The starting design is a 64-residue minibinder with two helices joined by a loop. Both helices lie against a mostly helical face of the target, a DUF4911 domain-containing protein from Bdellovibrionota. Nothing here has been tested at the bench: structures and effects on binding are all computed.

Target sequence: MANPSKSTPMNIPNDPTQSILKWIRLRSEDSAFVYTVLEASEGVCAYSTLEHRPGDRHRDIELIVPIGFISEVDRILADLVTQLEGECYVLPESPESKQNS

Starting binder: SLTEVIKEMIQTLKAKYAEFMEENGLEESDETQRLWLEAIRDERDAMVERLHGEIIKFVEENNQ

Here is the predicted structure of the unmutated complex.
């Protein structure tokens, strides 16, 4: 929870169907490239960097994507994947919920 | 186009990163990534601003 005192610009999205979550994994050396694109995507989606262990060679990012921008975000992510030659990829579920119980 | 801007930006940053690592004799580490982000900050901020404009334009065109 990054900014709990801020009201959400998407108005009153208490319904999870108004936004979806996406997760991507990237090499730690690609972080600056990916963060640059995601910072530039302000107003289209939000992101949070997930916790990593010291020495991990990867970083995981959680994206919050308004339903109306899913196709645009997918295009942006596809471009990232292409330019990073598959070293950045979309995860099917949250990497922090590896405990299946 | 947005795809071309993203390509140009990533290629530019990758090239500058390679130069930064070589010139400073650095190895990959969390500290190296922090130093890199500081070294490239002004150029990255300019790229963010330019790319943001392209993203908004892309989104607006798709909503037309």
């Amino acid at each position: 929870m990054a900014n709990p005192s801020k009201s959400t610009p998407m108005n009153i999205p208490n319904d999870p169907t108004q936004s979806i979550l996406k997760w991507i994994r990237l090499r730690s050396e690609d972080s600056a490239f990916v963060y640059t694109v995601l910072e530039a995507s302000e107003g289209v989606c939000a992101y949070s960097t997930l916790e990593h262990r010291p020495g991990d060679r990867h970083r995981d990012i959680e994206l919050i994507v308004p339903i109306g921008f899913i196709s645009e975000v997918d295009r942006i992510l596809a471009d990232l994947v292409t330019q990073l030659e598959g070293e950045c990829y979309v995860l099917p579920e949250s990497p922090e919920s590896k405990q299946n119980s | 186009s947005l795809t071309e801007v993203i390509k140009e930006m990533i290629q530019t940053l990758k090239a500058k990163y390679a130069e930064f690592m070589e010139e400073n004799g650095l190895e990959e580490s969390d500290e190296t990534q922090r130093l890199w982000l500081e070294a490239i900050r002004d150029e990255r901020d300019a790229m963010v601003e330019r790319l943001h404009g392209e993203i908004i334009k892309f989104v607006e065109e798709n909503n037309q």

The binder's first helix rests on the target's Phe33, Thr36, Asp79 and Gln83. Its second runs from target Ala32 past Ala40 toward Phe69 and Glu72. This design is the initial baseline, and each variant is compared with the baseline of the moment.

## Variant 1: positions 14 and 17

Lys14Leu with Tyr17Val is predicted to bind much worse. Both original first-helix residues lie against the target's Phe33, and Tyr17 also reaches Glu29. The variant has no reliable placement on the target. Shorter side chains may leave the ring uncovered, though neither substitution can be blamed individually.

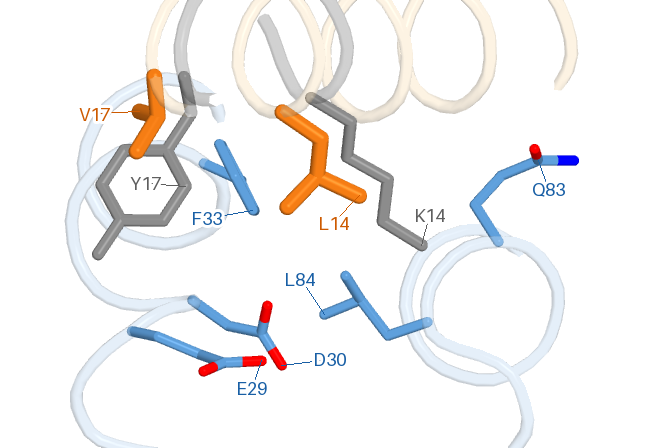
Lys14Leu and Tyr17Val overlaid on the earlier pose near target Glu29 and Phe33, with old side chains gray, new ones orange and target residues blue. These views use one predicted model apiece and draw its polar contacts as dashes; the text follows the consensus of the predictions, so the two can differ.

## Variant 2: position 3

Thr3Ser leaves predicted binding about the same. Near the start of the first helix, threonine both touches and hydrogen-bonds to target Asp79. Serine gives up the packing but keeps the bond and adds one to target Arg75, suggesting that the hydroxyl matters more than the methyl. The baseline retains Thr3.

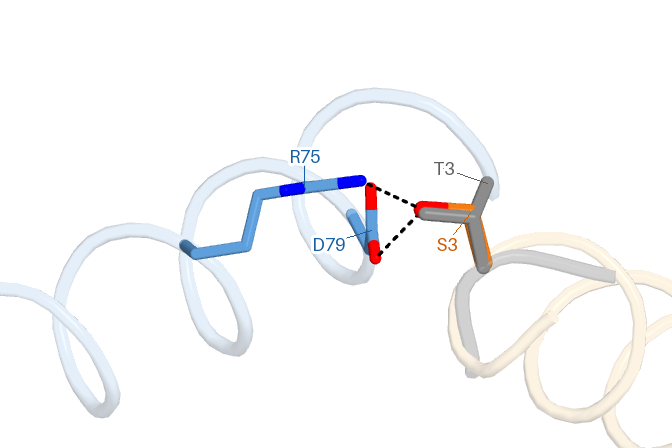
Thr3Ser beside target Arg75 and Asp79.

## Variant 3: positions 13 and 58

With Leu13Ile and Phe58Lys, the modelled interface deteriorates sharply. Isoleucine still meets target Phe33, although the binder's Lys14 loses touch with that ring. On the second helix, Phe58 lies across target Glu72 and Arg75, whereas lysine only grazes Glu72. Either altered packing or a positive charge near Arg75 could contribute.

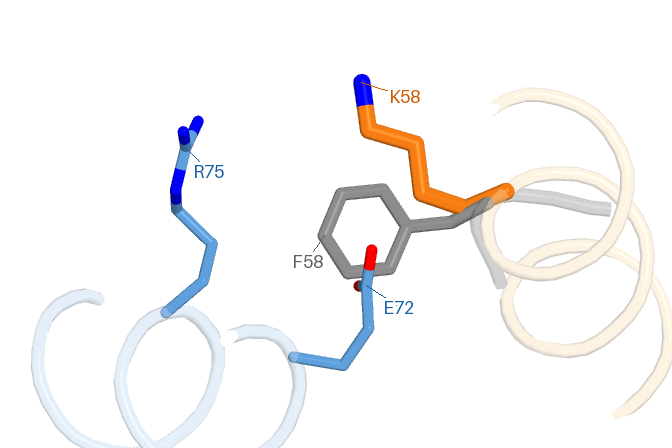
Phe58Lys with target Glu72 and Arg75.

## Variant 4: positions 44 and 58

Arg44Tyr plus Phe58Tyr is expected to hurt. Midway along the second helix, Arg44 hydrogen-bonds to target Thr36 and forms a salt bridge with Glu39. Tyrosine trades these for a bond to the backbone of target Tyr35 and packing on Tyr35 and Thr36. Tyr58 preserves the old contacts, making position 44 the likelier cause.

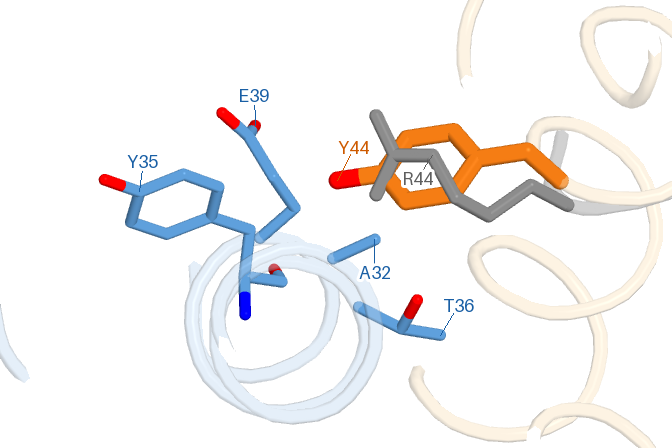
Arg44Tyr among target Tyr35, Thr36 and Glu39.

## Variant 5: positions 37 and 51

Predicted binding is far worse with Leu37Ile and Leu51Lys, and the binder's position becomes uncertain. In the baseline, these second-helix leucines cover small nonpolar target residues: Ala32 for Leu37, and Val37 and Ala40 for Leu51. A charge would plausibly suit that surface poorly, but isoleucine's different branching may also matter.

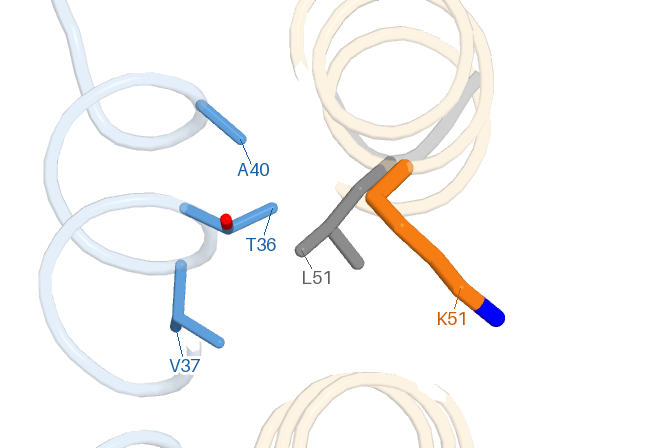
Leu51Lys overlaid on the earlier pose near target Val37 and Ala40.

## Variant 6: positions 9 and 14

Met9His together with Lys14Met is expected to hurt badly. Originally Met9 leans on target Thr36 and Lys14 on Phe33; afterward, the model cannot place the binder with confidence. Histidine is more polar and less pliable than methionine, and Met14 lacks lysine's charge, but their effects cannot be separated.

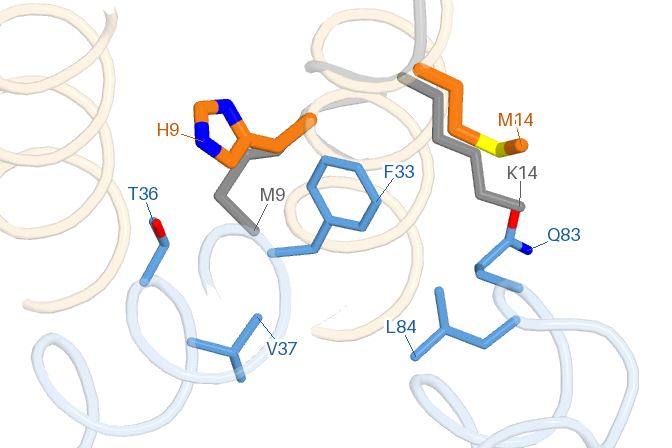
Met9His and Lys14Met overlaid on the earlier pose near target Phe33 and Thr36.

## Variant 7: positions 28 and 51

The modelled interface improves with Glu28Ala and Leu51Tyr. Alanine removes a negative loop residue from beside the target's Glu29, possibly easing repulsion. Tyr51 only brushes target Ala40, where leucine covers both Val37 and Ala40. Meanwhile, binder Leu2, Met9 and Ile10 gain contacts and some along the second helix disappear, so the benefit may involve a shift in fit. Both substitutions enter the baseline.

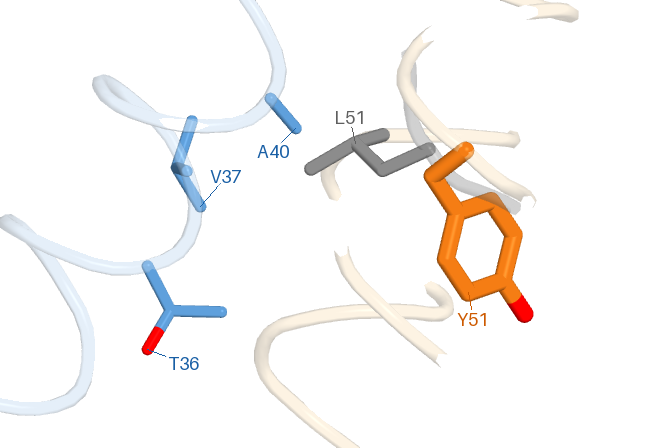
Leu51Tyr near target Val37 and Ala40.

## Variant 8: positions 44 and 52

Arg44Lys with His52Arg is predicted to bind far worse. Lysine keeps the salt bridge to target Glu39 but loses the hydrogen bond to Thr36. Further along the helix, His52 touches target Ala40 and Glu42 and bonds to the Glu42 backbone, while arginine finds no lasting partner. Positive charge alone appears insufficient at this pair of sites.

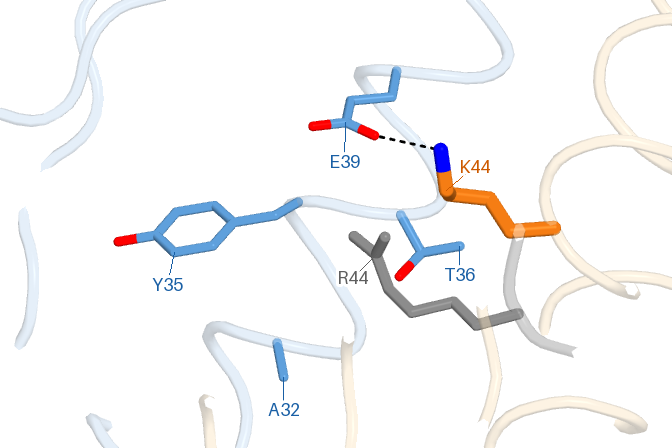
Arg44Lys beside target Thr36 and Glu39.

## Variant 9: position 13

Leu13Pro is expected to hurt severely. Leucine sits against target Phe33 and Thr36, and the proline variant has no dependable bound arrangement. Proline lacks the backbone hydrogen needed for regular helical bonding, so it probably distorts the first helix as well as removing a nonpolar contact.

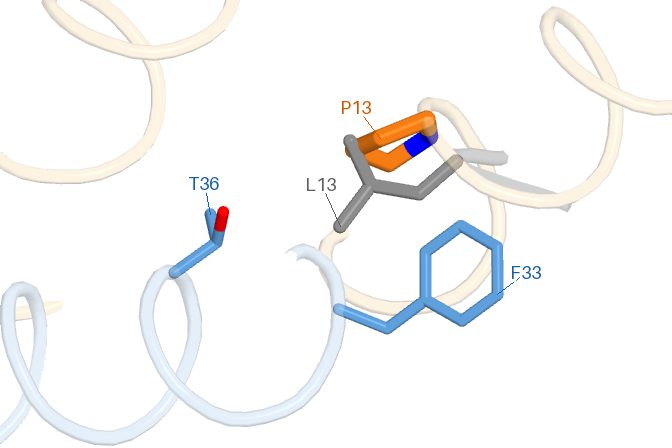
Leu13Pro overlaid on the earlier pose by target Phe33 and Thr36.

## Variant 10: position 10

Ile10Ala makes little difference to predicted binding. Isoleucine reaches target Phe33, Val37, Leu80 and Gln83, while alanine keeps only Phe33 and Gln83. A turn away, the binder's Ile6 picks up Phe33 and Val37, which may compensate for the lost bulk. Ile10 stays in the baseline.

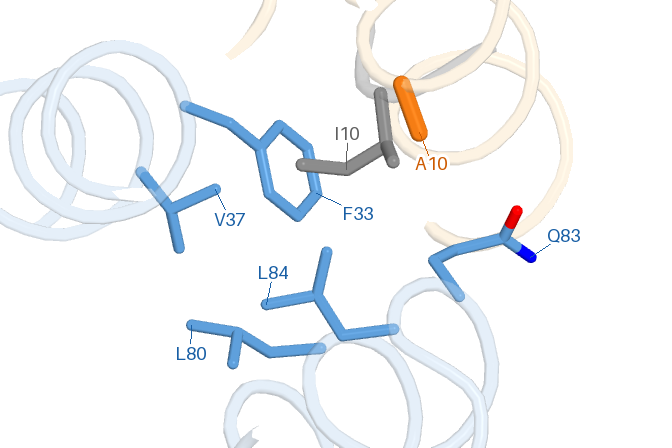
Ile10Ala among target Phe33, Val37, Leu80 and Gln83.

## Variant 11: positions 14 and 44

Combining Lys14Trp and Arg44Tyr makes the modelled interface deteriorate markedly. Tryptophan spreads over target Phe33, Gln83 and Leu84 but lacks lysine's hydrogen bond to the Gln83 backbone. Tyr44 touches target Thr36 and Glu39 without arginine's polar links, and binder Thr3 lets go of Asp79. Added aromatic surface seems a poor exchange for these interactions.

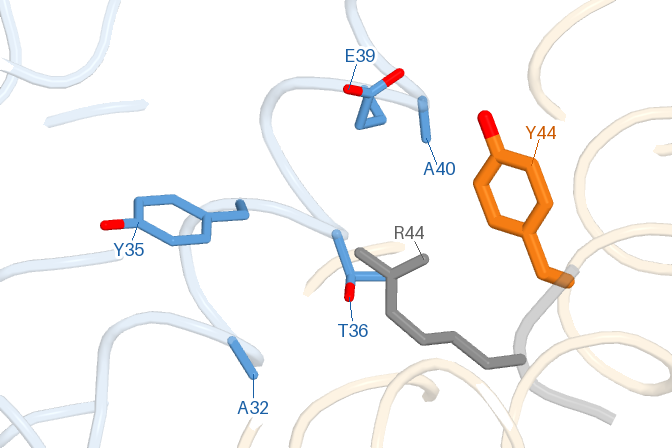
Arg44Tyr near target Thr36 and Glu39.

## Variant 12: positions 3 and 44

Thr3Val and Arg44Ile together are predicted to bind much worse. Valine resembles threonine in shape but has no hydroxyl for target Asp79, and rests on Arg75 instead. Ile44 keeps contact with target Thr36 while losing the hydrogen bond and the Glu39 salt bridge. Each change deprives a target acid of a partner, a plausible shared cost.

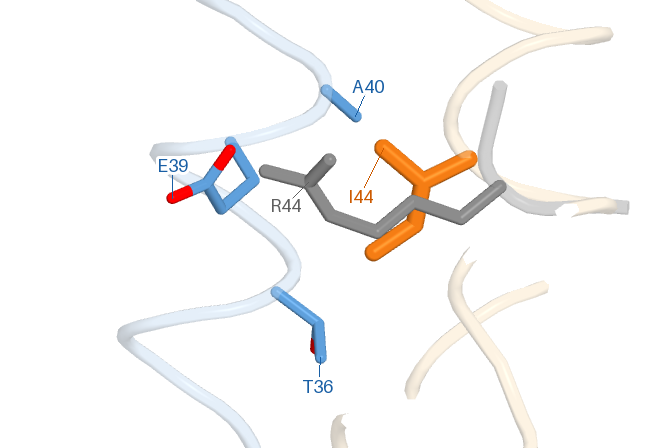
Arg44Ile by target Thr36 and Glu39, with the old binder overlaid on the new pose.

## Variant 13: position 51

Tyr51Phe is expected to hurt. The substitution removes only a hydroxyl, and both rings make marginal contact with target Ala40. The contacts do not explain the difference, and Tyr51 remains.

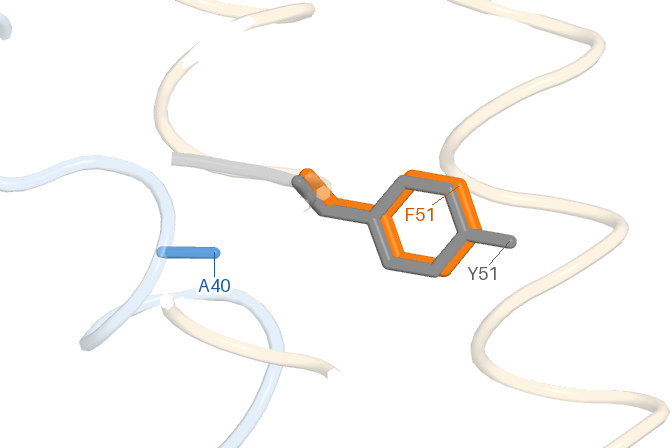
Tyr51Phe beside target Ala40.

## Variant 14: positions 48 and 56

Val48Trp with Ile56Lys brings a steep drop in predicted binding. On the second helix, Val48 fits against target Glu39 and Ala40, while Ile56 skims Glu42 and Val44. No convincing placement emerges for the variant. Tryptophan may be too large for valine's space, although the lysine could contribute too.

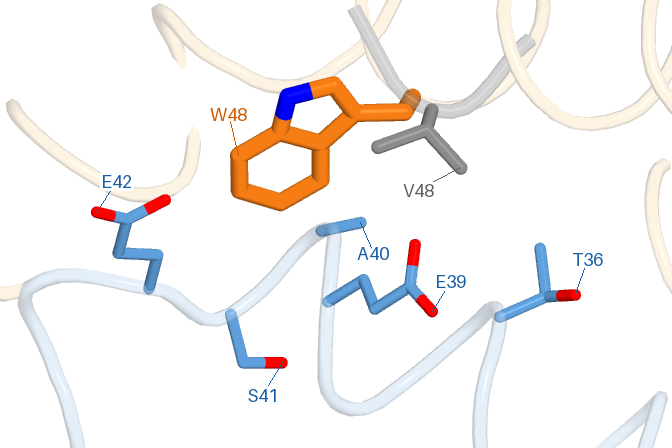
Val48Trp overlaid on the earlier pose near target Glu39 and Ala40.

## Variant 15: positions 52 and 64

The modelled interface deteriorates greatly with His52Lys and Gln64Leu. Lys52 still touches target Ala40 and Glu42, but swaps histidine's bond to the Glu42 backbone for a salt bridge, and binder Val48 slips off Ala40. Position 64, at the binder's tip, has no persistent contact either way. A new charge pair evidently need not mean a better fit.

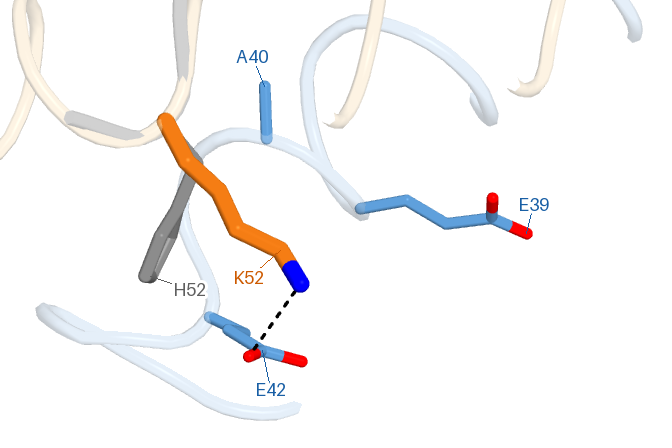
His52Lys with target Ala40 and Glu42.

## Variant 16: position 58

Phe58Leu is expected to help. In this baseline Phe58 no longer holds a steady target contact, and neither does its replacement. Binder Asn62, a turn further on, gains contact with target Glu72, while a few contacts elsewhere fade. The benefit may be indirect, perhaps from how the helix end settles. Leu58 joins the baseline.

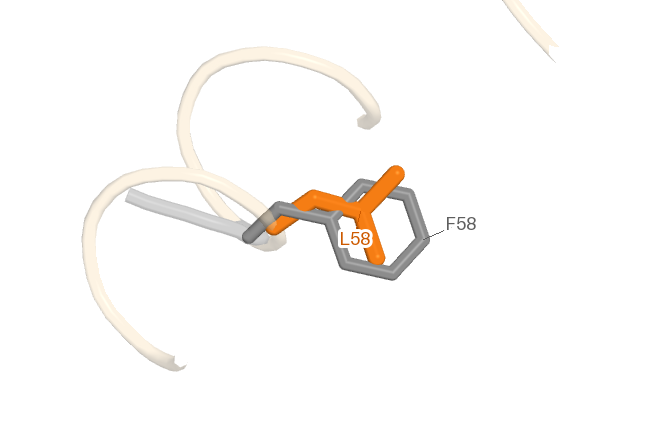
Phe58Leu, with no target residue close enough to be drawn.

## Variant 17: positions 17 and 33

Predicted binding is essentially unchanged by Tyr17Lys and Gln33Glu. Lys17 maintains contact with target Phe33 and adds a hydrogen bond to the Glu29 backbone. On the second helix, Glu33 loses glutamine's bond to the backbone of target Ser28 and makes only glancing contacts. Gain and loss may cancel, and neither substitution is kept.

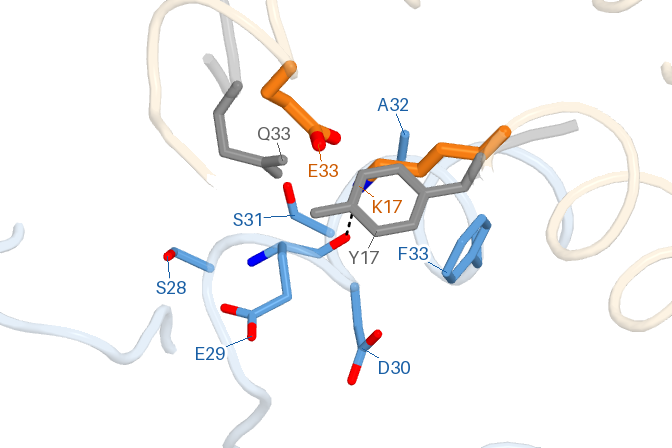
Tyr17Lys and Gln33Glu near target Ser28, Glu29 and Phe33.

## Variant 18: position 44

On its own, Arg44Tyr is predicted to bind far worse. Tyrosine merely rests on target Thr36, without arginine's hydrogen bond to it or salt bridge to Glu39. Binder Leu37 and Asn62 also lose contacts. This isolates the substitution and suggests that arginine's charged, hydrogen-bonding tip helps seat the whole helix.

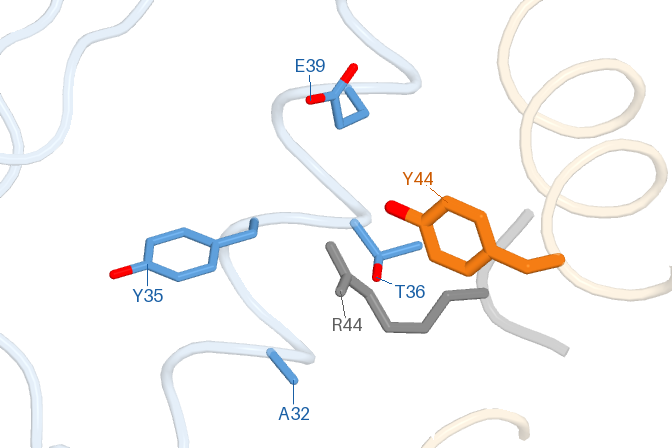
Arg44Tyr next to target Thr36 and Glu39.

## Variant 19: positions 28 and 51

With Ala28Asp and Tyr51Leu, the modelled interface improves. Tyr51 has no stable contact in this baseline, whereas leucine again covers target Val37 and Ala40. Asp28 touches target Glu29, which alanine does not, though it brings like charges together again. Restored nonpolar packing may outweigh that repulsion, but neither change is isolated. Both are carried forward.

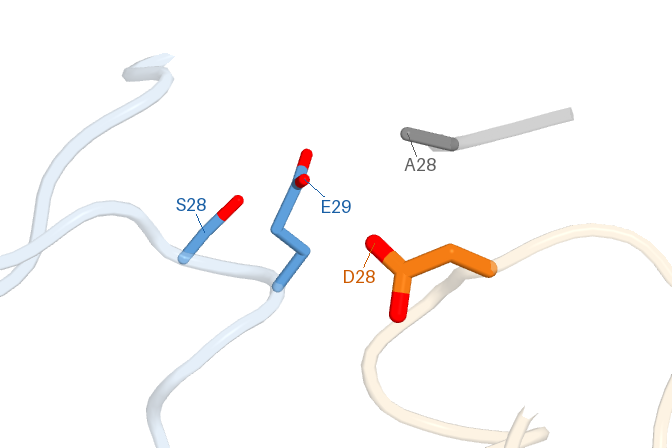
Ala28Asp beside target Ser28 and Glu29.

## What the target wants

Variant 19 is the best design overall, with a confidently modelled interface and much better predicted binding than the start. Its net changes are just Glu28Asp and Phe58Leu.

Final binder: SLTEVIKEMIQTLKAKYAEFMEENGLEDSDETQRLWLEAIRDERDAMVERLHGEIIKLVEENNQ

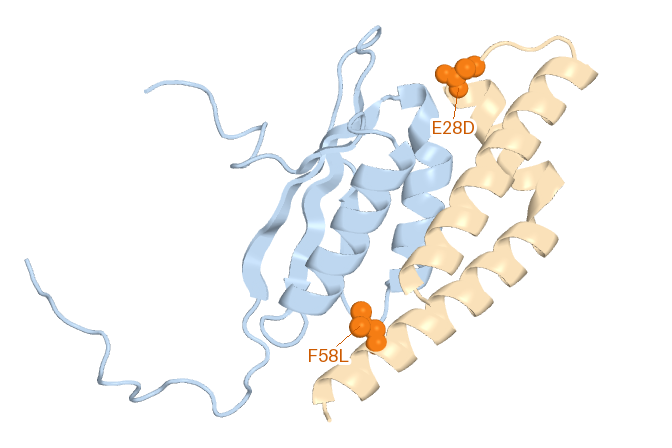
The final complex, with the target pale blue, the binder pale orange and side chains that differ from the start as orange spheres.

The predictions favor an intact first helix that covers target Phe33 with Ile10, Leu13, Lys14 and Tyr17. Alanine is tolerated at binder position 10, and lysine at 17 alongside Glu33. Every replacement of Lys14 fares poorly, though always with another substitution present. A hydroxyl at position 3 suits target Asp79.

On the second helix, the clearest preference is for Arg44, pairing with target Thr36 and Glu39. Binder Leu37, Val48, Leu51 and Ile55 supply nonpolar cover for target Ala32, Val37 and Ala40, and His52 bonds to the target backbone. Leucine is favored over phenylalanine at 58, while the preferences at 28 and 51 are less settled because the gains there come in pairs.

The predictions argue against proline within the first helix and against giving up Arg44. More tentatively, they disfavor great bulk at 48, lysine at 51 or 58, and long positive side chains in place of His52.